# A minibinder against a Rieske domain protein

We began with a 71-residue minibinder that rested two of its helices and an acidic loop against its target, a Rieske domain-containing protein from Alphaproteobacteria.

The starting design: QNLSKRNRRIFRRFYKMAKEYGDPDMMDEGAEERMLKVFEENEDRIVNVYDEGGGLVEAFILFYYLAKKAQ

The target: MEFEKVAAEGEIASGQLMPIEAKGLKLLLARVGDRYYASQRKCPHLGFNLCRGKIEDGAVVCPLHKAKFDLETGRIERDPRLLFIGMKAKTDLTTYPVKVEEGAILVGV

Folding the sequences together gives this model.
């Protein structure tokens, strides 16, 4: 596992989601207060862009089907809302470790 | 393309939503044509969801699911 700089601390405000890349992977960076989180950018169900969603209570919420994932653990907290198809077993969000060094936000891939 | 004017407008709206919210990997060269084919092949099912209870977002999710499966 290698850490790569993805942003400067001043580039993301509390409550914000932003797209980042590390090692060619398209990820998302989230900030809640003074804590930073990284995860896959695609919702695991249909691949919707989670950067277009929002943060609720330390979790990211998909913009379309409203599934909710804890940012710290990636655990799904709310199933997607679909009326016309049965969604398969719950799927957690893949997360990545984040650290801050000398004003840089780094993500471990 | 054999869609009514109304249903062409629905497809154009869905394609815009796919560009905005969807997986960029599905938005490669030829994506619009492939997605149009999926819409046309499933027109009655998608439009019924749009008209009869699910509305725009639910019908889009059905359309997108079908487009993803077809790829």
């Amino acid at each position: 596992m290698e850490f790569e700089k993805v942003a400067a601390e001043g580039e993301i405000a509390s409550g914000q989601l932003m797209p980042i890349e590390a090692k060619g992977l398209k990820l998302l960076l989230a900030r809640v207060g003074d804590r930073y989180y990284a995860s896959q950018r695609k919702c695991p169900h249909l691949g919707f862009n989670l950067c277009r969603g929002k943060i609720e209570d330390g979790a990211v919420v998909c913009p379309l089907h409203k599934a909710k994932f804890d940012l710290e653990t990636g655990r799904i907290e709310r199933d997607p809302r679909l009326l016309f198809i049965g969604m398969k077993a719950k799927t957690d969000l893949t997360t990545y470790p984040v650290k801050v060094e000398e004003g840089a936000i780094l993500v471990g891939v | 393309q054999n869609l009514s004017k109304r249903n062409r407008r629905i497809f154009r709206r869905f394609y815009k939503m796919a560009k905005e919210y969807g997986d960029p990997d599905m938005m490669d060269e030829g994506a619009e044509e492939r997605m149009l084919k999926v819409f046309e092949e499933n027109e009655d099912r998608i439009v019924n969801v749009y008209d009869e209870g699910g509305g725009l977002v639910e019908a889009f999710i059905l359309f997108y699911y079908l487009a993803k499966k077809a790829q």

Every structure and every shift in binding described here was computed, not measured.

On the binder's first helix, Tyr21 lay against the target's Arg52, Pro63 and Leu64. In the following loop, the binder's Asp23 and Asp25 formed salt bridges with target Lys42. The third helix supplied a largely hydrophobic face, running from Glu58 to Lys68, that covered the target's Leu46, Phe48, Leu64, His65 and the stretch from Leu82 to Ile85. Each mutant was made from the best design so far, the parent, and compared with it.

## The first and third helices

Y21I replaced the binder tyrosine that touched the target's Arg52, Pro63 and Leu64 and shared a backbone hydrogen bond with its Asn49. The predicted effect on binding was detrimental. The mutant could not be placed reliably on the target, so we could only suppose that a short, branched side chain substituted poorly for the broad ring. Tyr21 stayed.

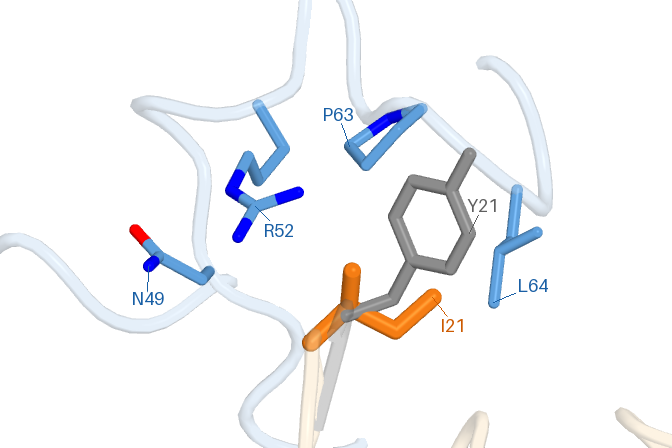
Y21I, with the old side chain in gray, the new one in orange, and the target's Asn49, Arg52, Pro63 and Leu64 in blue. Each close-up shows one of several predicted models, with close polar atoms joined by dashes; the text goes by what most predictions agree on, which may be fewer bonds.

The next mutant combined E52K and E58D. The binder's Glu52 had no lasting contact, while Glu58, on the third helix, leaned on the target's Leu83 and Phe84. The pair seemed to help predicted binding and was carried forward. Lys52 remained unengaged, but Asp58 formed a salt bridge with target Arg81 while still touching Leu83. The shorter acid may have positioned its charge better, though either change could have contributed.

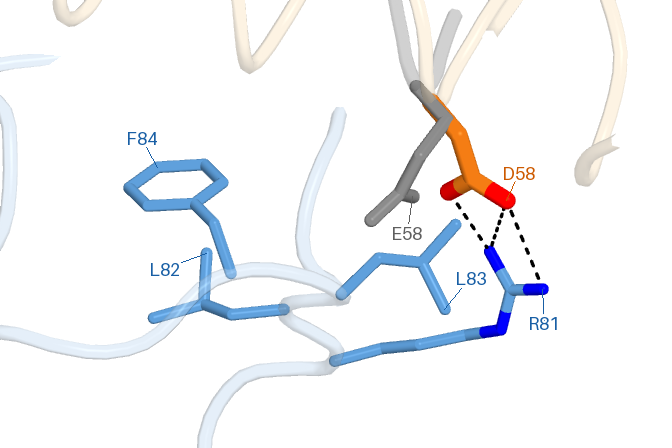
E58D beside the target's Arg81, Leu82, Leu83 and Phe84.

Then came P24E and Y65F. Pro24, in the binder's loop, had no regular partner, and Tyr65, on the third helix, touched the target's Leu46 and Phe84. Here the changes raised computed binding, and both entered the parent. Glu24 paired with target Arg41, and Phe65 settled against the target's Leu46, Ile85 and Met87. An acid facing a base and a nonpolar ring among nonpolar neighbours were both plausible benefits.

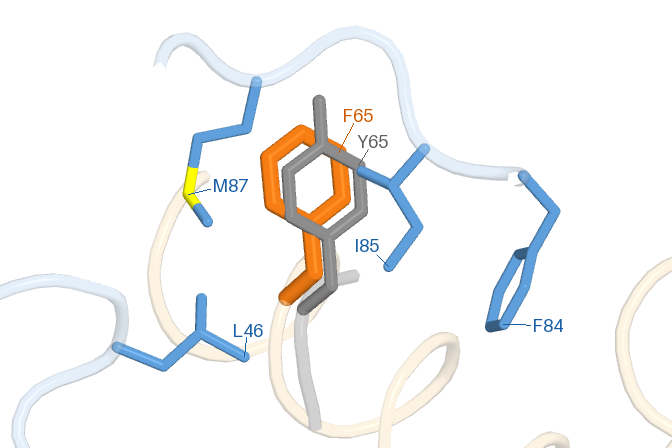
Y65F among the target's Leu46, Phe84, Ile85 and Met87.

N2K with F65Y altered the binder's Asn2, which had no stable contact, and returned the hydroxyl to the ring beside the target's Leu46, Ile85 and Met87. On this prediction, binding was about the same, and the parent stood. Lys2 found no partner, and Tyr65 kept the same neighbours, leaving little for the target to distinguish.

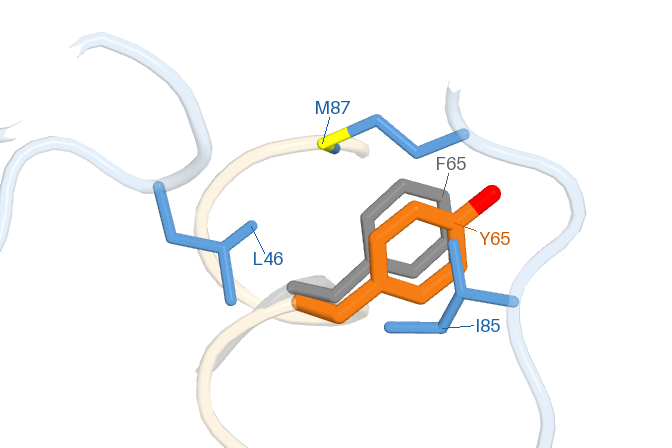
F65Y with the target's Leu46, Ile85 and Met87.

F65Y was also made alone, at that same contact with the target's Leu46, Ile85 and Met87. Recognition was expected to continue essentially unaltered, and Phe65 was retained. Tyrosine still touched Leu46 and Ile85, though not Met87. Either ring apparently served, which suggested that the earlier gain owed more to P24E.

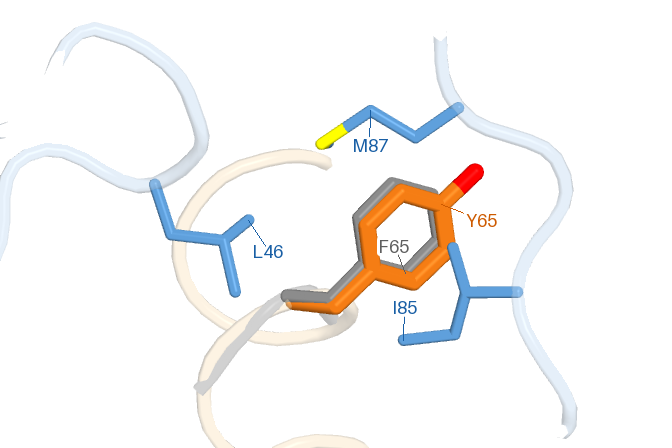
The single change F65Y, near the target's Leu46, Ile85 and Met87.

Y21D and D58V involved both helices. Tyr21 had rested on the target's Arg52, Pro63 and Leu64, and Asp58 had paired with target Arg81 and, in this parent, touched Phe84. The mutant was modelled as a looser binder and was dropped. Asp21 kept the backbone bond to target Asn49 and the Leu64 contact, and paired with Arg52, but the binder's Glu20 lost its own bridge to that arginine. Val58 touched only target Leu82, and the binder's Phe65 left target Leu46. The new charge pair probably could not repay these losses.

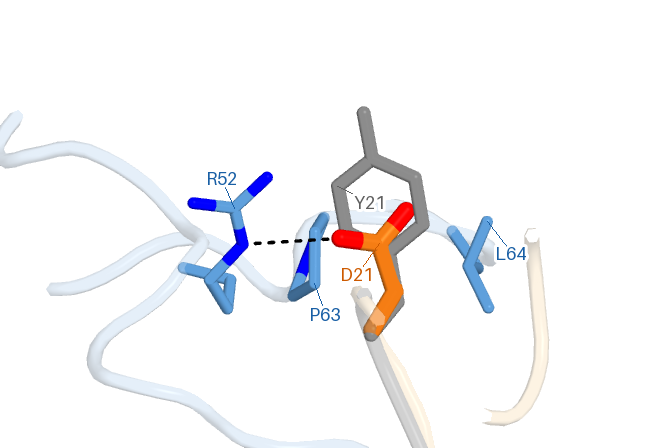
Y21D facing the target's Arg52, Pro63 and Leu64.

## The acidic loop

D25A removed a carboxylate that the binder's loop had offered to target Lys42. The computed effect on binding was unfavorable, so Asp25 stayed. Ala25 made no persistent contact. Since this change came alone, it was good evidence that the acid contributed, even with the binder's Asp23 nearby to serve the same lysine.

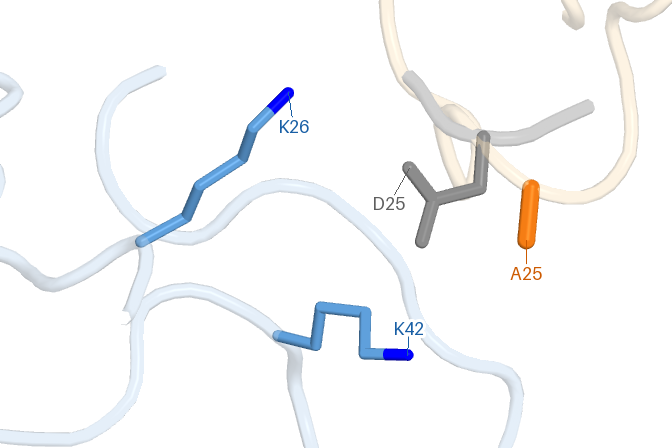
D25A near the target's Lys26 and Lys42.

## Along the third helix

A67V enlarged a binder residue that had no regular contact with the target. This seemed to help binding in the prediction, and the mutant became the parent. Val67 did not engage the target either, although the binder's Asp58 regained its contact with target Leu83. The extra bulk may have adjusted how the helix sat, but the contacts did not really explain the gain.

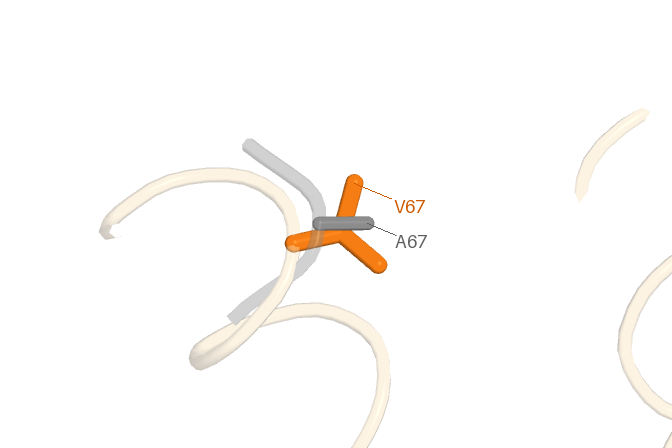
A67V on the binder, with no target residue close enough to be drawn.

R45G and Y64F came together. Arg45, on the binder's second helix, had no steady partner on the target, while Tyr64 lay against target Phe48. Here the changes lowered predicted binding sharply, and neither was kept. Phe64 still met Phe48, and the binder's Glu20 and Glu24 even gained contacts with the target's Arg52 and Lys26, respectively, so the interface offered no clear explanation. Glycine might have destabilized its helix, or the tyrosine hydroxyl might have mattered.

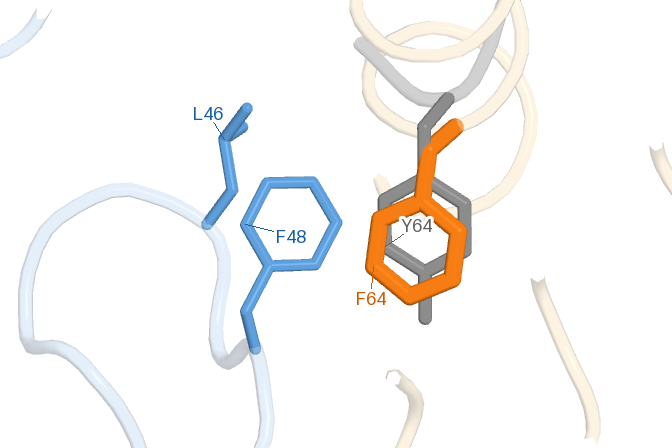
Y64F beside the target's Leu46 and Phe48.

## Where the first helix meets the loop

Y21F and G22L changed neighbouring binder residues: the ring on the target's Arg52, Pro63 and Leu64, and the glycine that grazed its Gly47, Phe48 and Asn49. On this prediction, binding was much weaker, and the parent remained. Phe21 preserved the tyrosine's contacts and Leu22 reached target Phe48, but the binder's Glu24 and Asp25 lost their bridges to target Arg41 and Lys42. Replacing a flexible glycine may have reshaped the loop, though the missing hydroxyl could not be ruled out.

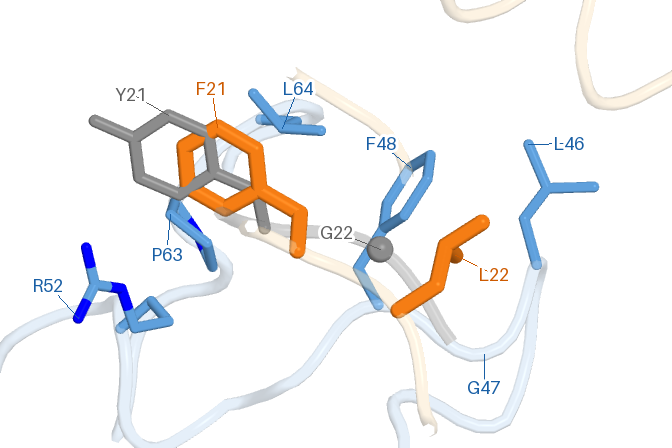
Y21F and G22L with the target's Gly47, Phe48, Arg52, Pro63 and Leu64.

Y21Q put a flexible amide in place of that ring on the target's Arg52, Pro63 and Leu64. Recognition was expected to deteriorate greatly, and the change was discarded. Gln21 left those partners, touching target Phe48 and hydrogen bonding to the Asn49 backbone. Nearby binder residues shifted too: Glu20 gained contacts with target Asn49 and Arg52, Glu24 traded target Arg41 for Lys26, and Asp25 lost Lys26. The ring probably helped to position the whole loop.

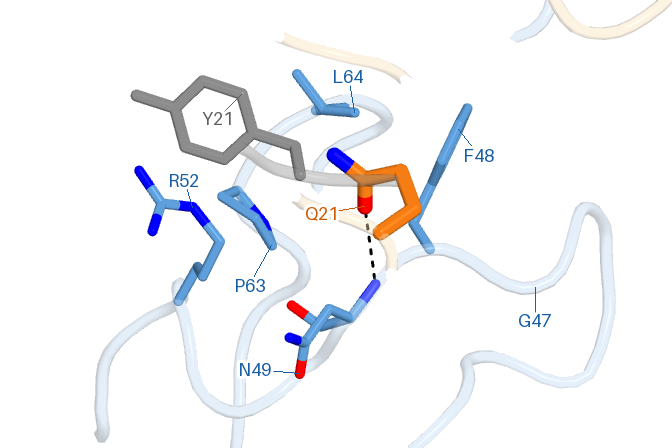
Y21Q among the target's Phe48, Asn49, Arg52, Pro63 and Leu64.

D23N arrived with L62P. The binder's Asp23 had formed a salt bridge with target Lys42 and a backbone hydrogen bond with Gly47, while Leu62, on the third helix, touched target Phe84. The mutant was predicted to be a far looser binder and was set aside. Asn23 still lay against Lys42 but made neither bond, and Pro62 still met Phe84. Both the lost charge and a proline, which interrupts helical hydrogen bonding, were plausible causes.

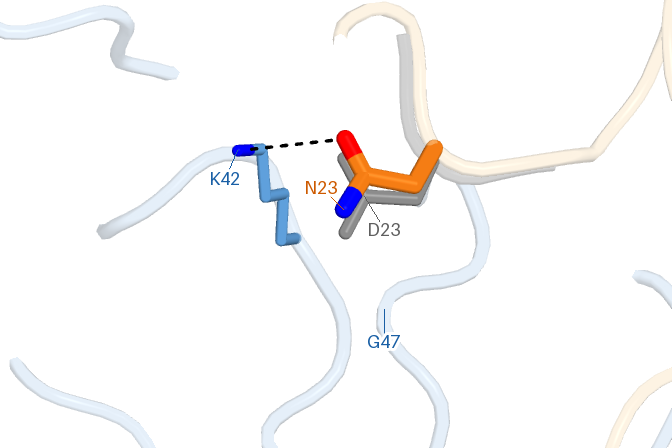
D23N next to the target's Lys42 and Gly47.

Y21G removed altogether the binder side chain that had covered the target's Arg52, Pro63 and Leu64. The modelled effect on binding was severely detrimental, and tyrosine was retained. Gly21 kept only the backbone bond to target Asn49. The binder's Glu20 lost its bridge to target Arg52, and Glu24 replaced Asp25 as the partner of target Lys26. The backbone bond was apparently insufficient without the ring's packing.

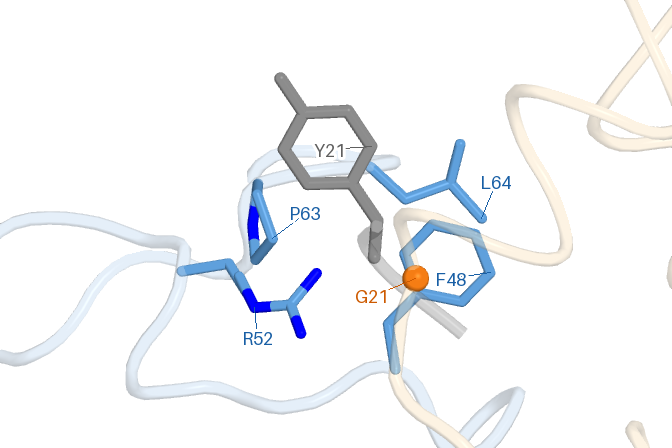
Y21G opposite the target's Phe48, Arg52, Pro63 and Leu64.

## The charged contacts

D25N and D58V neutralized two binder acids. Asp25 had paired with the target's Lys26 and Lys42, and Asp58 with its Arg81, while also touching Leu83. The pair seemed to hurt computed binding badly and was not kept. Asn25 managed a hydrogen bond to Lys26, and Val58 merely brushed target Leu82. New packing by the binder's Glu20 and Ile61 apparently did not make up for the salt bridges, though the cost of each change could not be separated.

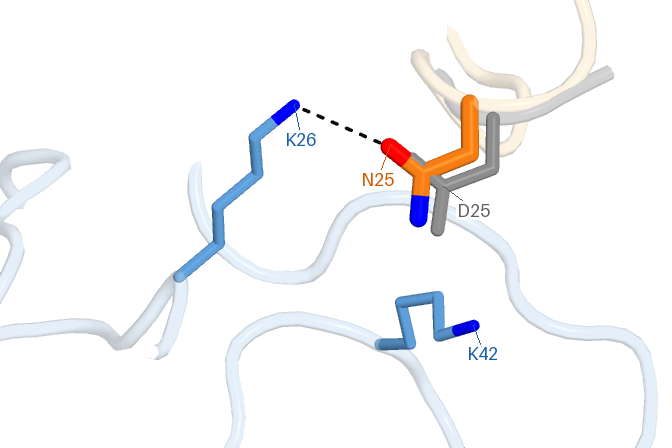
D25N with the target's Lys26 and Lys42.

G22N and E24I both fell in the binder's loop, where Gly22 had skimmed the target's Gly47, Phe48 and Asn49, and Glu24 had paired with its Arg41. Here predicted binding fell steeply, so the parent stood. Asn22 and Ile24 made only glancing contact with target Gly47 and Lys26, respectively, and the binder's Asp25 lost its bridge to target Lys42. That bridge had also gone when leucine replaced Gly22, hinting again that glycine allowed a loop shape the acids needed.

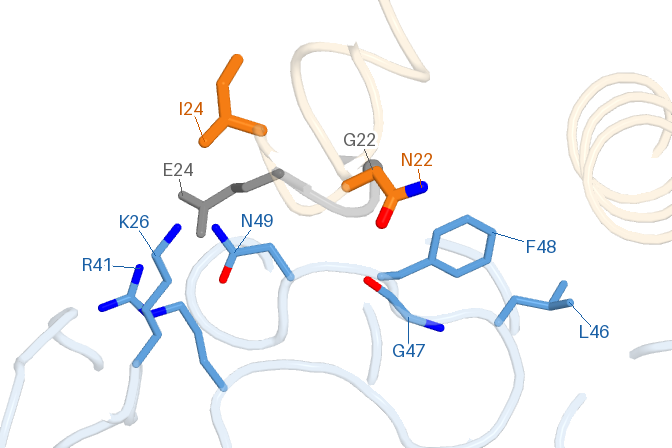
G22N and E24I near the target's Lys26, Arg41, Gly47, Phe48 and Asn49.

## The aromatic face

F60V and Y64R replaced two rings on the binder's third helix. Both had rested on target Phe48, and Phe60 also on target Leu64. On this prediction, binding was far weaker, and both rings were retained. No trustworthy arrangement of the complex emerged, so the new contacts were unknown. Shrinking one side chain and charging the other presumably suited this nonpolar patch poorly.

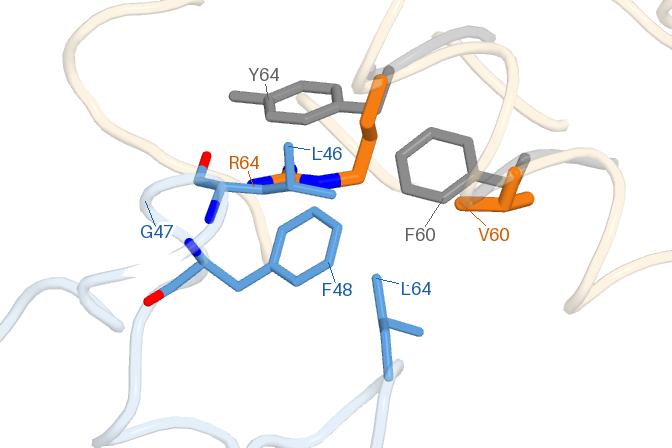
F60V and Y64R laid onto the parent's pose, with the target's Leu46, Gly47, Phe48 and Leu64.

## The loop beside the target's Lys42

D23Y put a large ring where the binder's aspartate had bonded to the target's Lys42 and Gly47. Recognition was expected to deteriorate markedly, and the change was dropped. Tyr23 spread across the target's Lys26, Arg41 and Lys42, but without the salt bridge or backbone bond, and target Lys26 switched from the binder's Asp25 to Glu24. Broader contact seemed a poor substitute for a small, well-placed acid.

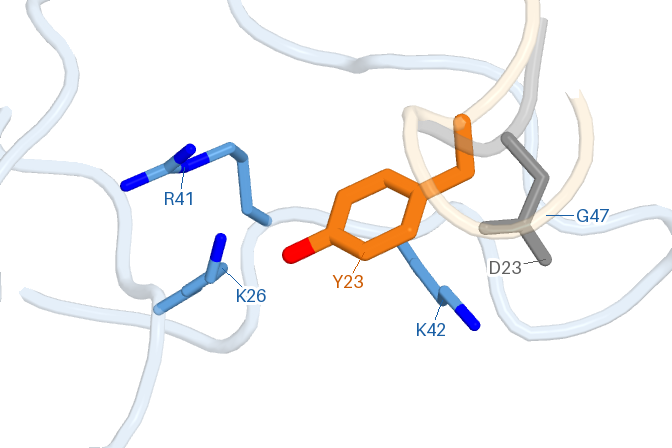
D23Y against the target's Lys26, Arg41, Lys42 and Gly47.

M17V and D23T changed a methionine on the binder's first helix that scarcely reached target Leu64, along with the same aspartate bonded to target Lys42 and Gly47. The mutant was modelled as a much looser binder and was not adopted. Val17 now rested on Leu64, and Thr23 touched target Lys42 and Asn49 without the aspartate's bonds. The binder's Glu24, Asp25 and Ile61 lost the target's Arg41, Lys26 and Phe48, respectively. Losing Asp23 was a likely cause, although M17V was never tested alone.

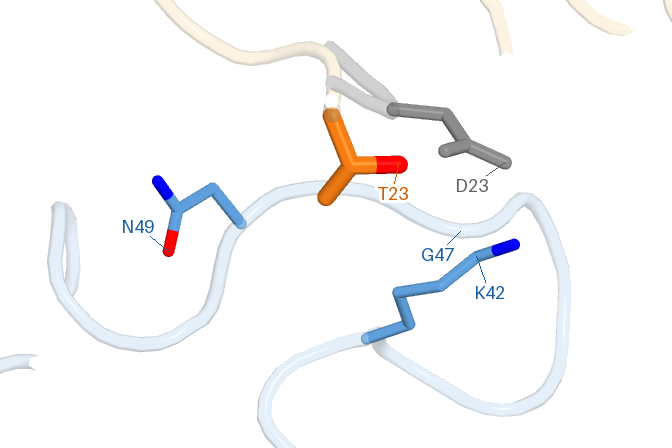
D23T beside the target's Lys42, Gly47 and Asn49.

## The whole interface

The best design carried P24E, E52K, E58D, Y65F and A67V. It was predicted to bind far better than the starting design, and its interface was modelled with confidence.

Its sequence: QNLSKRNRRIFRRFYKMAKEYGDEDMMDEGAEERMLKVFEENEDRIVNVYDKGGGLVDAFILFYFLVKKAQ

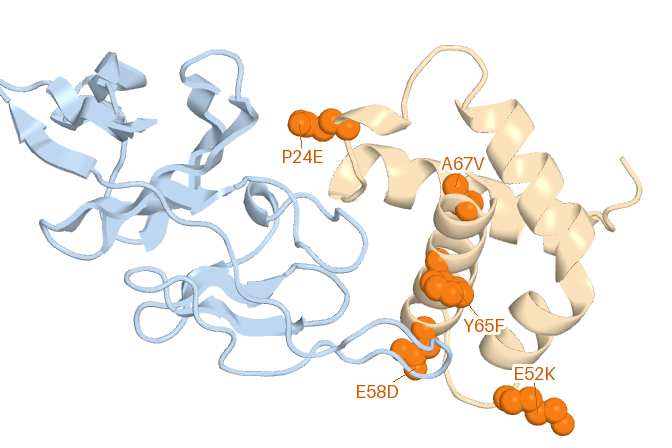
The final complex, with the target in pale blue, the binder in pale orange, and side chains that differ from the start as orange spheres.

What did this target want? The predictions favored an acidic binder loop facing its basic patch: Asp23 on target Lys42 and Gly47, Glu24 on target Arg41, and Asp25 between target Lys26 and Lys42. Just before those acids, they favored tyrosine at binder position 21, covering the target's Arg52, Pro63 and Leu64, and probably glycine at 22.

On the binder's third helix, they favored a short acid at 58 for target Arg81, followed by a hydrophobic face. Phe60, Ile61 and Tyr64 gathered around target Phe48, Leu62 met target Phe84, and either phenylalanine or tyrosine at 65 covered target Leu46 and Ile85. Valine was preferred to alanine at 67, despite making no steady contact.

The predictions argued against removing the interface rings, neutralizing the acids and, less certainly, crowding the loop's glycine or putting glycine or proline into a helix. They favored keeping the existing salt bridges and aromatic packing intact over gaining new contacts at their expense.